User: An isoleucine flanked by acidic residues marks this site on a bacterial tetratricopeptide repeat protein. What suits it?

Target: MKEYMNTQELAEYLGIDDKTVAGFFPPPPSFKLGEFEKYKKSDVDRWVDELNIEQAELKMISALDDLENAKLKLRDKEYEEATKLIKKSILYYAKDPNSHFVYGYILARLEKWTDSETELRKALKLNPKADWRDEAAYQITLCQKALGTFHAKNE

Starting minibinder: SEEEEKAEDSMELDEIEKAAEALKKKIDEGEKDEEVKEAVKILKKKARKLFRKYATDPDDSELFRKVASLLRMLFKLLKAISQ

The two are predicted to dock like this:
Amino acid sequence: MKEYMNTQELAEYLGIDDKTVAGFFPPPPSFKLGEFEKYKKSDVDRWVDELNIEQAELKMISALDDLENAKLKLRDKEYEEATKLIKKSILYYAKDPNSHFVYGYILARLEKWTDSETELRKALKLNPKADWRDEAAYQITLCQKALGTFHAKNE
Amino acid sequence: SEEEEKAEDSMELDEIEKAAEALKKKIDEGEKDEEVKEAVKILKKKARKLFRKYATDPDDSELFRKVASLLRMLFKLLKAISQ
Repeated sequence: MKEYMNTQELAEYLGIDDKTVAGFFPPPPSFKLGEFEKYKKSDVDRWVDELNIEQAELKMISALDDLENAKLKLRDKEYEEATKLIKKSILYYAKDPNSHFVYGYILARLEKWTDSETELRKALKLNPKADWRDEAAYQITLCQKALGTFHAKNE
Repeated sequence: SEEEEKAEDSMELDEIEKAAEALKKKIDEGEKDEEVKEAVKILKKKARKLFRKYATDPDDSELFRKVASLLRMLFKLLKAISQ
């Protein structure tokens, strides 16, 4: 592969069409050689790495919005839509303890007790000191009672 | 201490937010020169540092959510400058 590329060679290098390349923000770094626009391979590689980092950050930020919207749907007892939103949130920010707590809560409302307990325990593992930790523990107790696995000897 | 560190980061976040609002006003009024662009890039870099710091913290703080909201605004400002 050439160290210096024109626009067509850049699209081939990235494995995507020219229209998709033109739609990136920030655009691929370029320089002019006379009237020709050129791209240096090392600059493009660095740009791809930064795009990947920024996309991950934007997806995490979007996941926070999906979590808040899922809570609103849950409040209004729109469980199917709440489930769609919370699953999308977890997809892009899998380690957010709040999303696992909300998902577990939704699952308990849907009487999906095994899955609810799984998600609630995951939430507590991710953040044992969360403000909702007592509520999570209570919902786990409800799941256990429904499943017939509750043992009252614990403090 | 962790509480003292969060307070310092909260103060830095407030400073970044105030500066970002001032730059947003300039950009909305059509000031899109290189100086404004570089100022937004500096603020984005600072906000990303805080974002990364609290994204892996198991404590779900309002600080992280404020940083996320601010970082989103800074991304949008850079896109608006590039028109």

Expert: Structures and outcomes here are computed rather than measured, so every verdict on binding is a prediction. The binder's second and third helices lay hydrophobic side chains around that isoleucine, target Ile61, while basic ones pair with the surrounding acids.

User: Relative to the start, is the variant with tyrosine in place of binder Ala68 tighter or looser?

Expert: Looser, as predicted. Ala68, on the third helix, grazes target Ile61 and Leu64. The variant has no reliable pose; a large ring may not fit there.

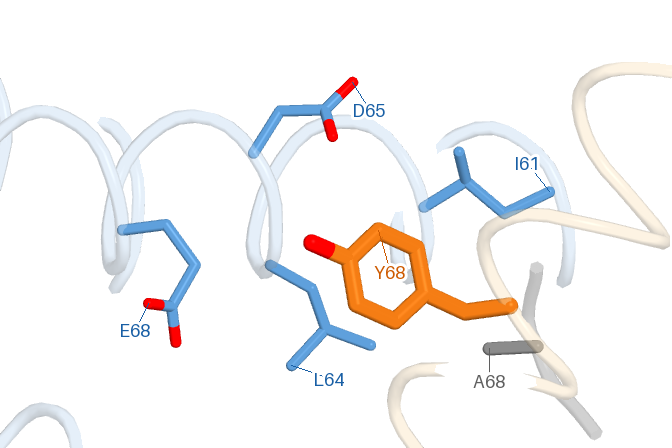
Tyrosine (orange) in place of Ala68 (gray), with target Ile61, Leu64, Asp65 and Glu68 (blue). These views use one predicted model apiece and draw its polar contacts as dashes; a bond that most other predictions lack is treated as absent in the text.

User: With leucine in place of Arg52 and glutamine in place of Phe64, is binding tightened or loosened?

Expert: Loosened, by prediction. Arg52, on the second helix, forms a salt bridge with target Glu57, and Phe64, on the third, rests against target Leu64 and Tyr93. The new contacts are uncertain, and losing either the charge or the ring could be responsible.

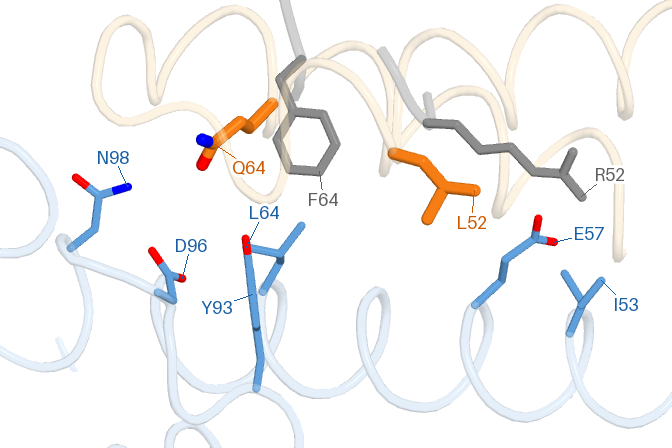
Leucine in place of Arg52 and glutamine in place of Phe64, with target Glu57, Leu64 and Tyr93.

User: Tighter or looser with leucine in place of Arg52 and glutamate in place of Asp59?

Expert: Predicted looser, with no settled pose. Leucine cannot keep the bridge to target Glu57, though the loop replacement, where Asp59 only brushes target Asn127, may also contribute.

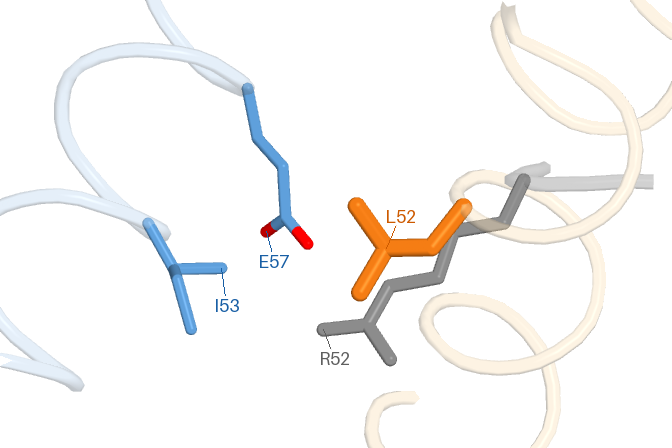
Leucine in place of Arg52, with target Ile53 and Glu57.

User: Is the variant with leucine in place of both Phe51 and Lys79 a tighter or looser binder?

Expert: Looser, in the model. Phe51, on the second helix, covers target Glu57, Met60 and Ile61, while Lys79, late in the third, lies against target Phe25. Leucine may fill the ring's space poorly, but the pose is unresolved and neither replacement is isolated.

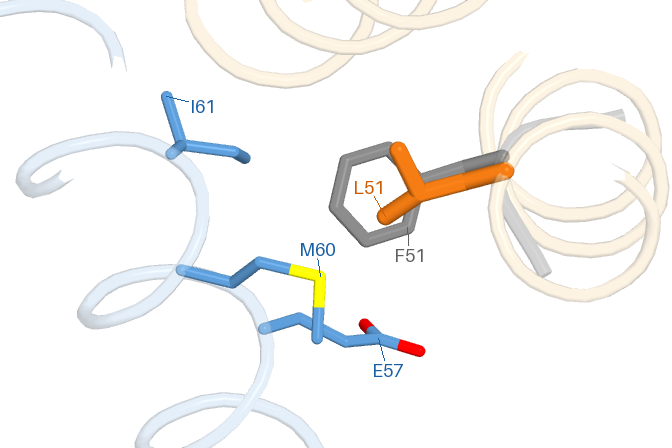
Leucine in place of Phe51, with target Glu57, Met60 and Ile61.

User: With glutamine in place of Asp60 and glutamate in place of Ala68, is binding tightened or loosened?

Expert: Loosened, the prediction suggests. Asp60, in the binder's loop, hydrogen-bonds to target Asn98. No dependable pose emerges; that bond may be lost, or the acidic target helix may repel the new glutamate.

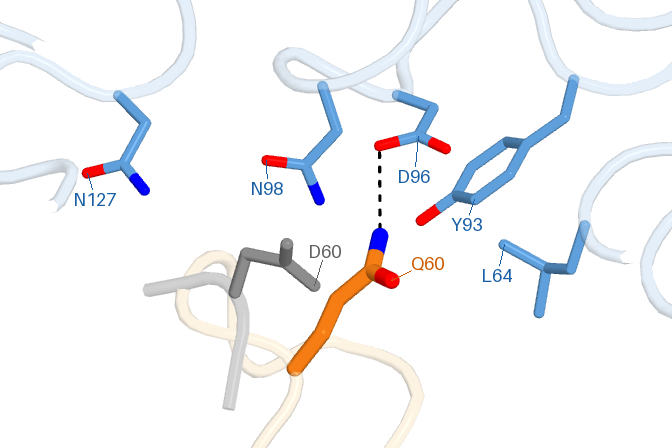
Glutamine in place of Asp60, with target Tyr93, Asp96 and Asn98.

User: Tighter or looser with leucine in place of Phe51 and proline in place of Ala68?

Expert: Computed to be looser, with uncertain placement. The ring over target Met60 and Ile61 goes, and proline, lacking a backbone amide hydrogen, may also distort the third helix.

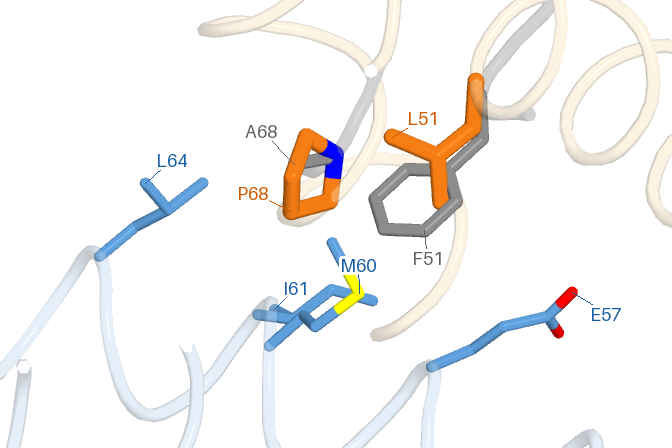
Leucine in place of Phe51 and proline in place of Ala68, overlaid on the earlier pose, with target Met60, Ile61 and Leu64.

User: Does glutamate in place of Arg48, with alanine in place of Arg52, make a tighter or looser binder?

Expert: A looser one is expected. Both arginines pair with target Glu57, and Arg48 also with target Glu50. The variant's contacts are unclear, but swapping two positive charges for one negative probably suits this acidic patch badly.

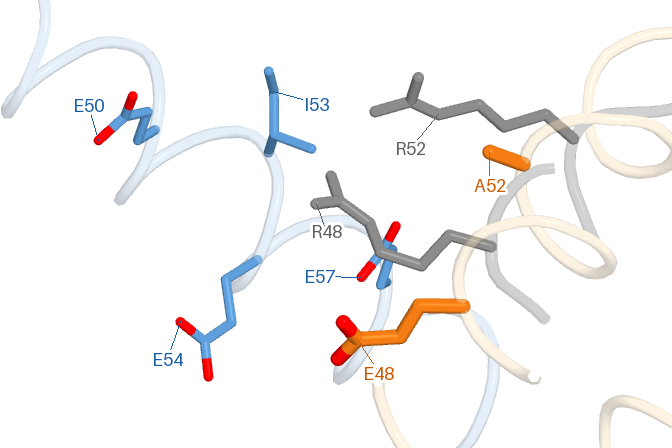
Glutamate in place of Arg48 and alanine in place of Arg52, with target Glu50, Glu54 and Glu57.

User: With valine in place of Arg72, is binding tightened or loosened?

Expert: Loosened, as modelled. From the third helix, Arg72 leans on target Ile61, hydrogen-bonds to its backbone and bridges to target Asp65. The variant lacks a trustworthy pose, but short, uncharged valine presumably forfeits both polar interactions.

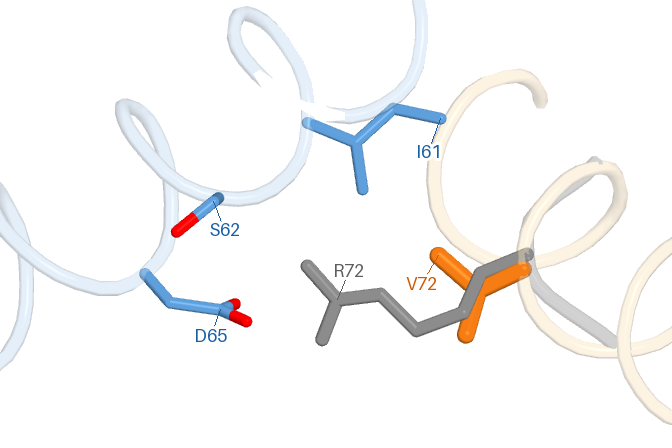
Valine in place of Arg72, overlaid on the earlier pose, with target Ile61, Ser62 and Asp65.

User: Tighter or looser with glycine in place of Ala55 and tryptophan in place of Phe75?

Expert: Looser, by prediction, with no clear arrangement. Ala55's backbone hydrogen-bonds to target Tyr93, and Phe75 sits against target Glu54 and Leu58. Glycine may fray the second helix, or tryptophan may crowd the interface.

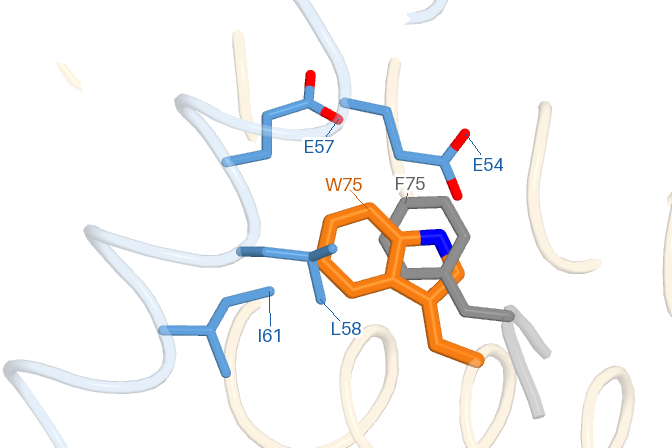
Tryptophan in place of Phe75, with target Glu54 and Leu58.

User: Is the variant with lysine in place of Arg48 and glutamine in place of Arg52 tighter or looser?

Expert: Predicted looser. Lysine keeps a charge but has less reach, and glutamine is neutral, so the bridges to target Glu50 and Glu57 plausibly suffer. No firm pose confirms this.

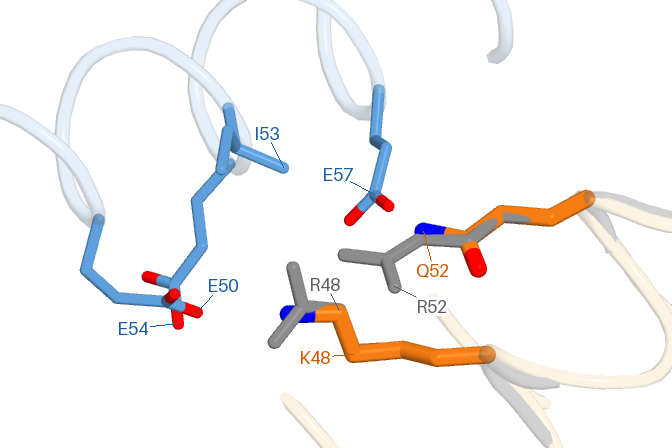
Lysine in place of Arg48 and glutamine in place of Arg52, overlaid on the earlier pose, with target Glu50 and Glu57.

User: With alanine in place of Leu78 and histidine in place of Ser82, is binding tightened or loosened?

Expert: Tightened, in the model, making this the current lead. Both original residues, near the third helix's end, touch Phe25 in a target loop. Alanine now only skims that ring, while histidine lies against it. Histidine may offer a broader surface than serine, but either replacement could explain the gain.

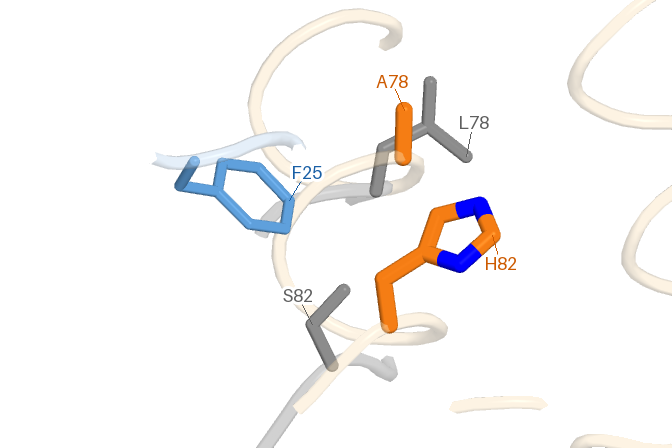
Alanine in place of Leu78 and histidine in place of Ser82, with target Phe25.

User: Tighter or looser after putting glycine in place of Arg65?

Expert: Looser, as computed. Arg65, on the third helix, bridges to target Glu68, though it sits near the like charge of target Lys71. Glycine makes no lasting contact. Losing the bridge, and perhaps helix stability, seems to outweigh any relief from repulsion.

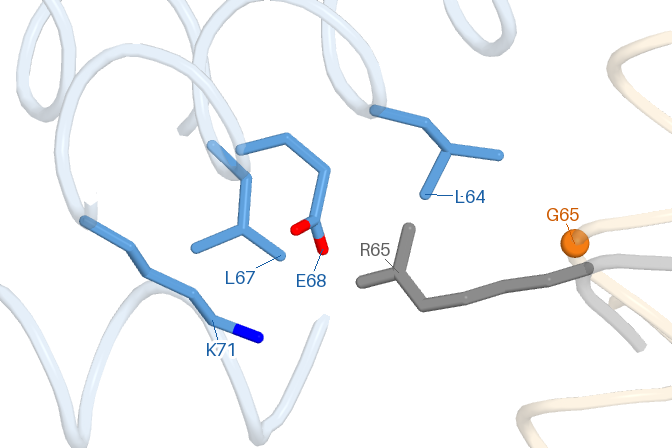
Glycine in place of Arg65, with target Glu68 and Lys71.

User: Relative to the current lead, is the variant with tyrosine in place of Arg48 and isoleucine in place of Thr56 tighter or looser?

Expert: Far looser, by prediction, with no credible pose. Thr56, on the second helix, has no regular target partner, so losing Arg48's bridges to target Glu50 and Glu57 is the likelier cause, though unproven.

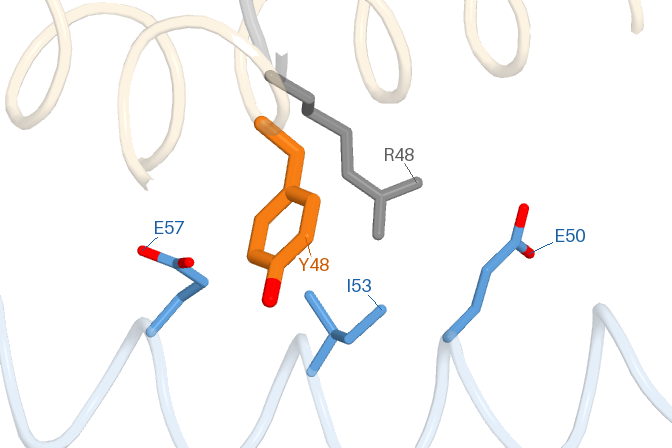
Tyrosine in place of Arg48, with target Glu50, Ile53 and Glu57.

User: With glutamine in place of Asp59 and isoleucine in place of Phe75, is binding tightened or loosened?

Expert: Tightened, the model suggests, and both carry forward. Glutamine gives up a faint contact with target Asn127, while isoleucine keeps the packing against target Glu54 and Leu58. Binder Ala68 now settles against target Ile61, and binder Leu71 against target Glu57. A smaller side chain may let the helix sit closer, or shedding a negative charge may help.

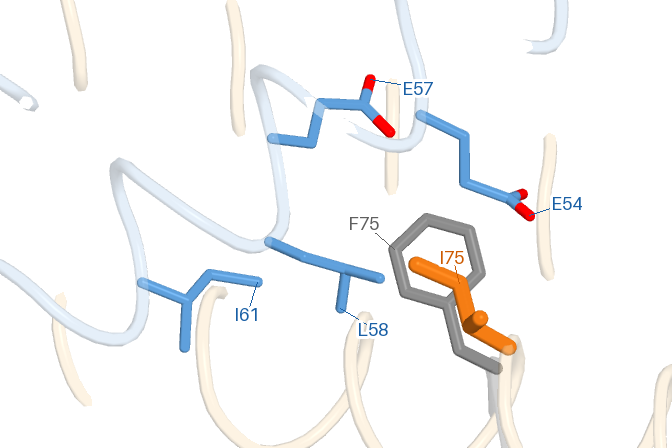
Isoleucine in place of Phe75, with target Glu54, Glu57, Leu58 and Ile61.

User: Tighter or looser with methionine in place of Phe51 and threonine in place of Ala78?

Expert: Predicted to be much looser. In the current lead, Phe51 spans target Glu57, Met60 and Ile61, and Ala78 rests on target Phe25. The variant cannot be placed reliably. Flexible methionine may substitute poorly for a flat ring, or branched threonine may unsettle the helix.

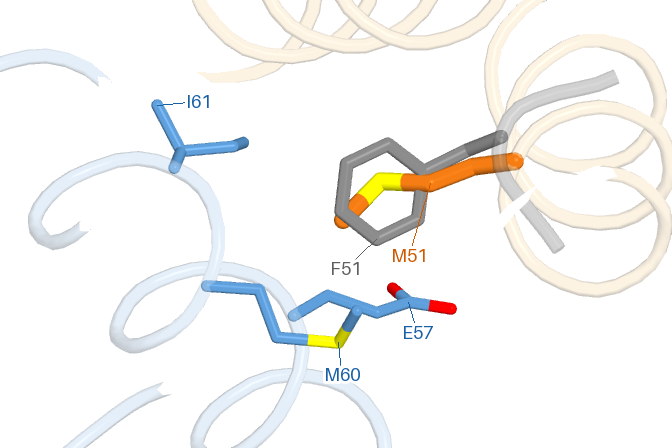
Methionine in place of Phe51, with target Glu57, Met60 and Ile61.

User: Against the current lead, is the variant with serine in place of Ala68 tighter or looser?

Expert: Looser, as modelled. Alanine nestles against target Ile61, whereas serine only grazes it and target Leu64. Binder Pro58 also loses its backbone hydrogen bond to target Asn127. A hydroxyl probably suits this hydrophobic spot less well.

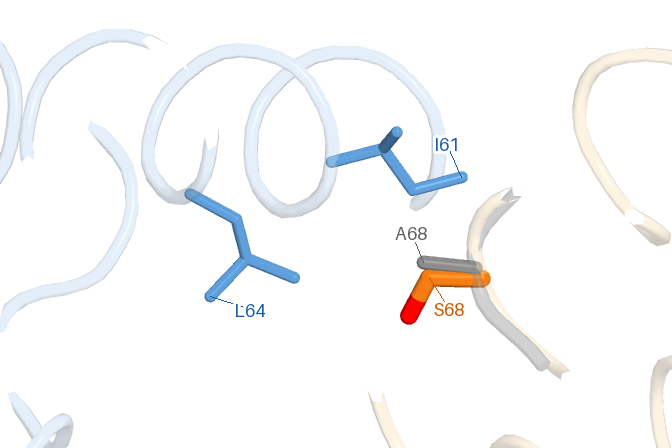
Serine in place of Ala68, with target Ile61 and Leu64.

User: With tyrosine in place of Leu71, is binding tightened or loosened?

Expert: Tightened, by prediction, so it is kept. Leucine, on the third helix, contacts target Glu57 and Ile61; tyrosine lies along Glu57 and hydrogen-bonds to it. That bond may compensate for binder Arg48 losing its bridges to target Glu54 and Glu57.

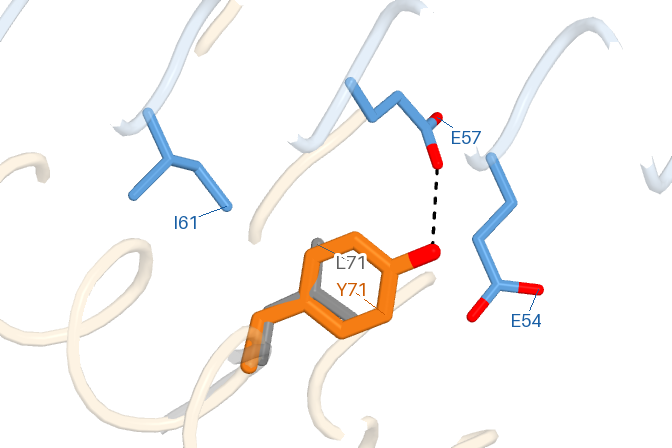
Tyrosine in place of Leu71, with target Glu54, Glu57 and Ile61.

User: Which design is best overall?

Expert: The one carrying Gln59, Tyr71, Ile75, Ala78 and His82. It has a confidently modelled interface and is predicted to bind far more tightly than the start.

Its sequence: SEEEEKAEDSMELDEIEKAAEALKKKIDEGEKDEEVKEAVKILKKKARKLFRKYATDPQDSELFRKVASLYRMLIKLAKAIHQ

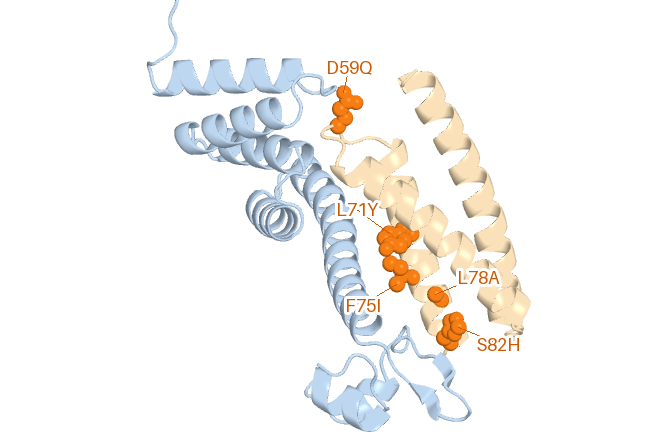
The final complex, with the target pale blue, the binder pale orange and changed side chains as orange spheres.

User: What does this target want from a binder?

Expert: The predictions favor a hydrophobic core edged with positive charge. Binder Phe51, Phe64, Ala68 and Ile75 cover target Leu58, Met60, Ile61, Leu64 and Tyr93. Binder Lys44, Arg48, Arg52, Arg65 and Arg72 face the target's acids, and Tyr71 supplies a hydrogen bond to target Glu57. Binder Ala78, Lys79 and His82 gather around target Phe25.

Single replacements argue against a bulky or polar residue at binder position 68, and against trading Arg65 or Arg72 for small neutral ones. Paired replacements suggest, less directly, keeping the rings at 51 and 64 and the arginines at 48 and 52, and avoiding extra bulk at 75.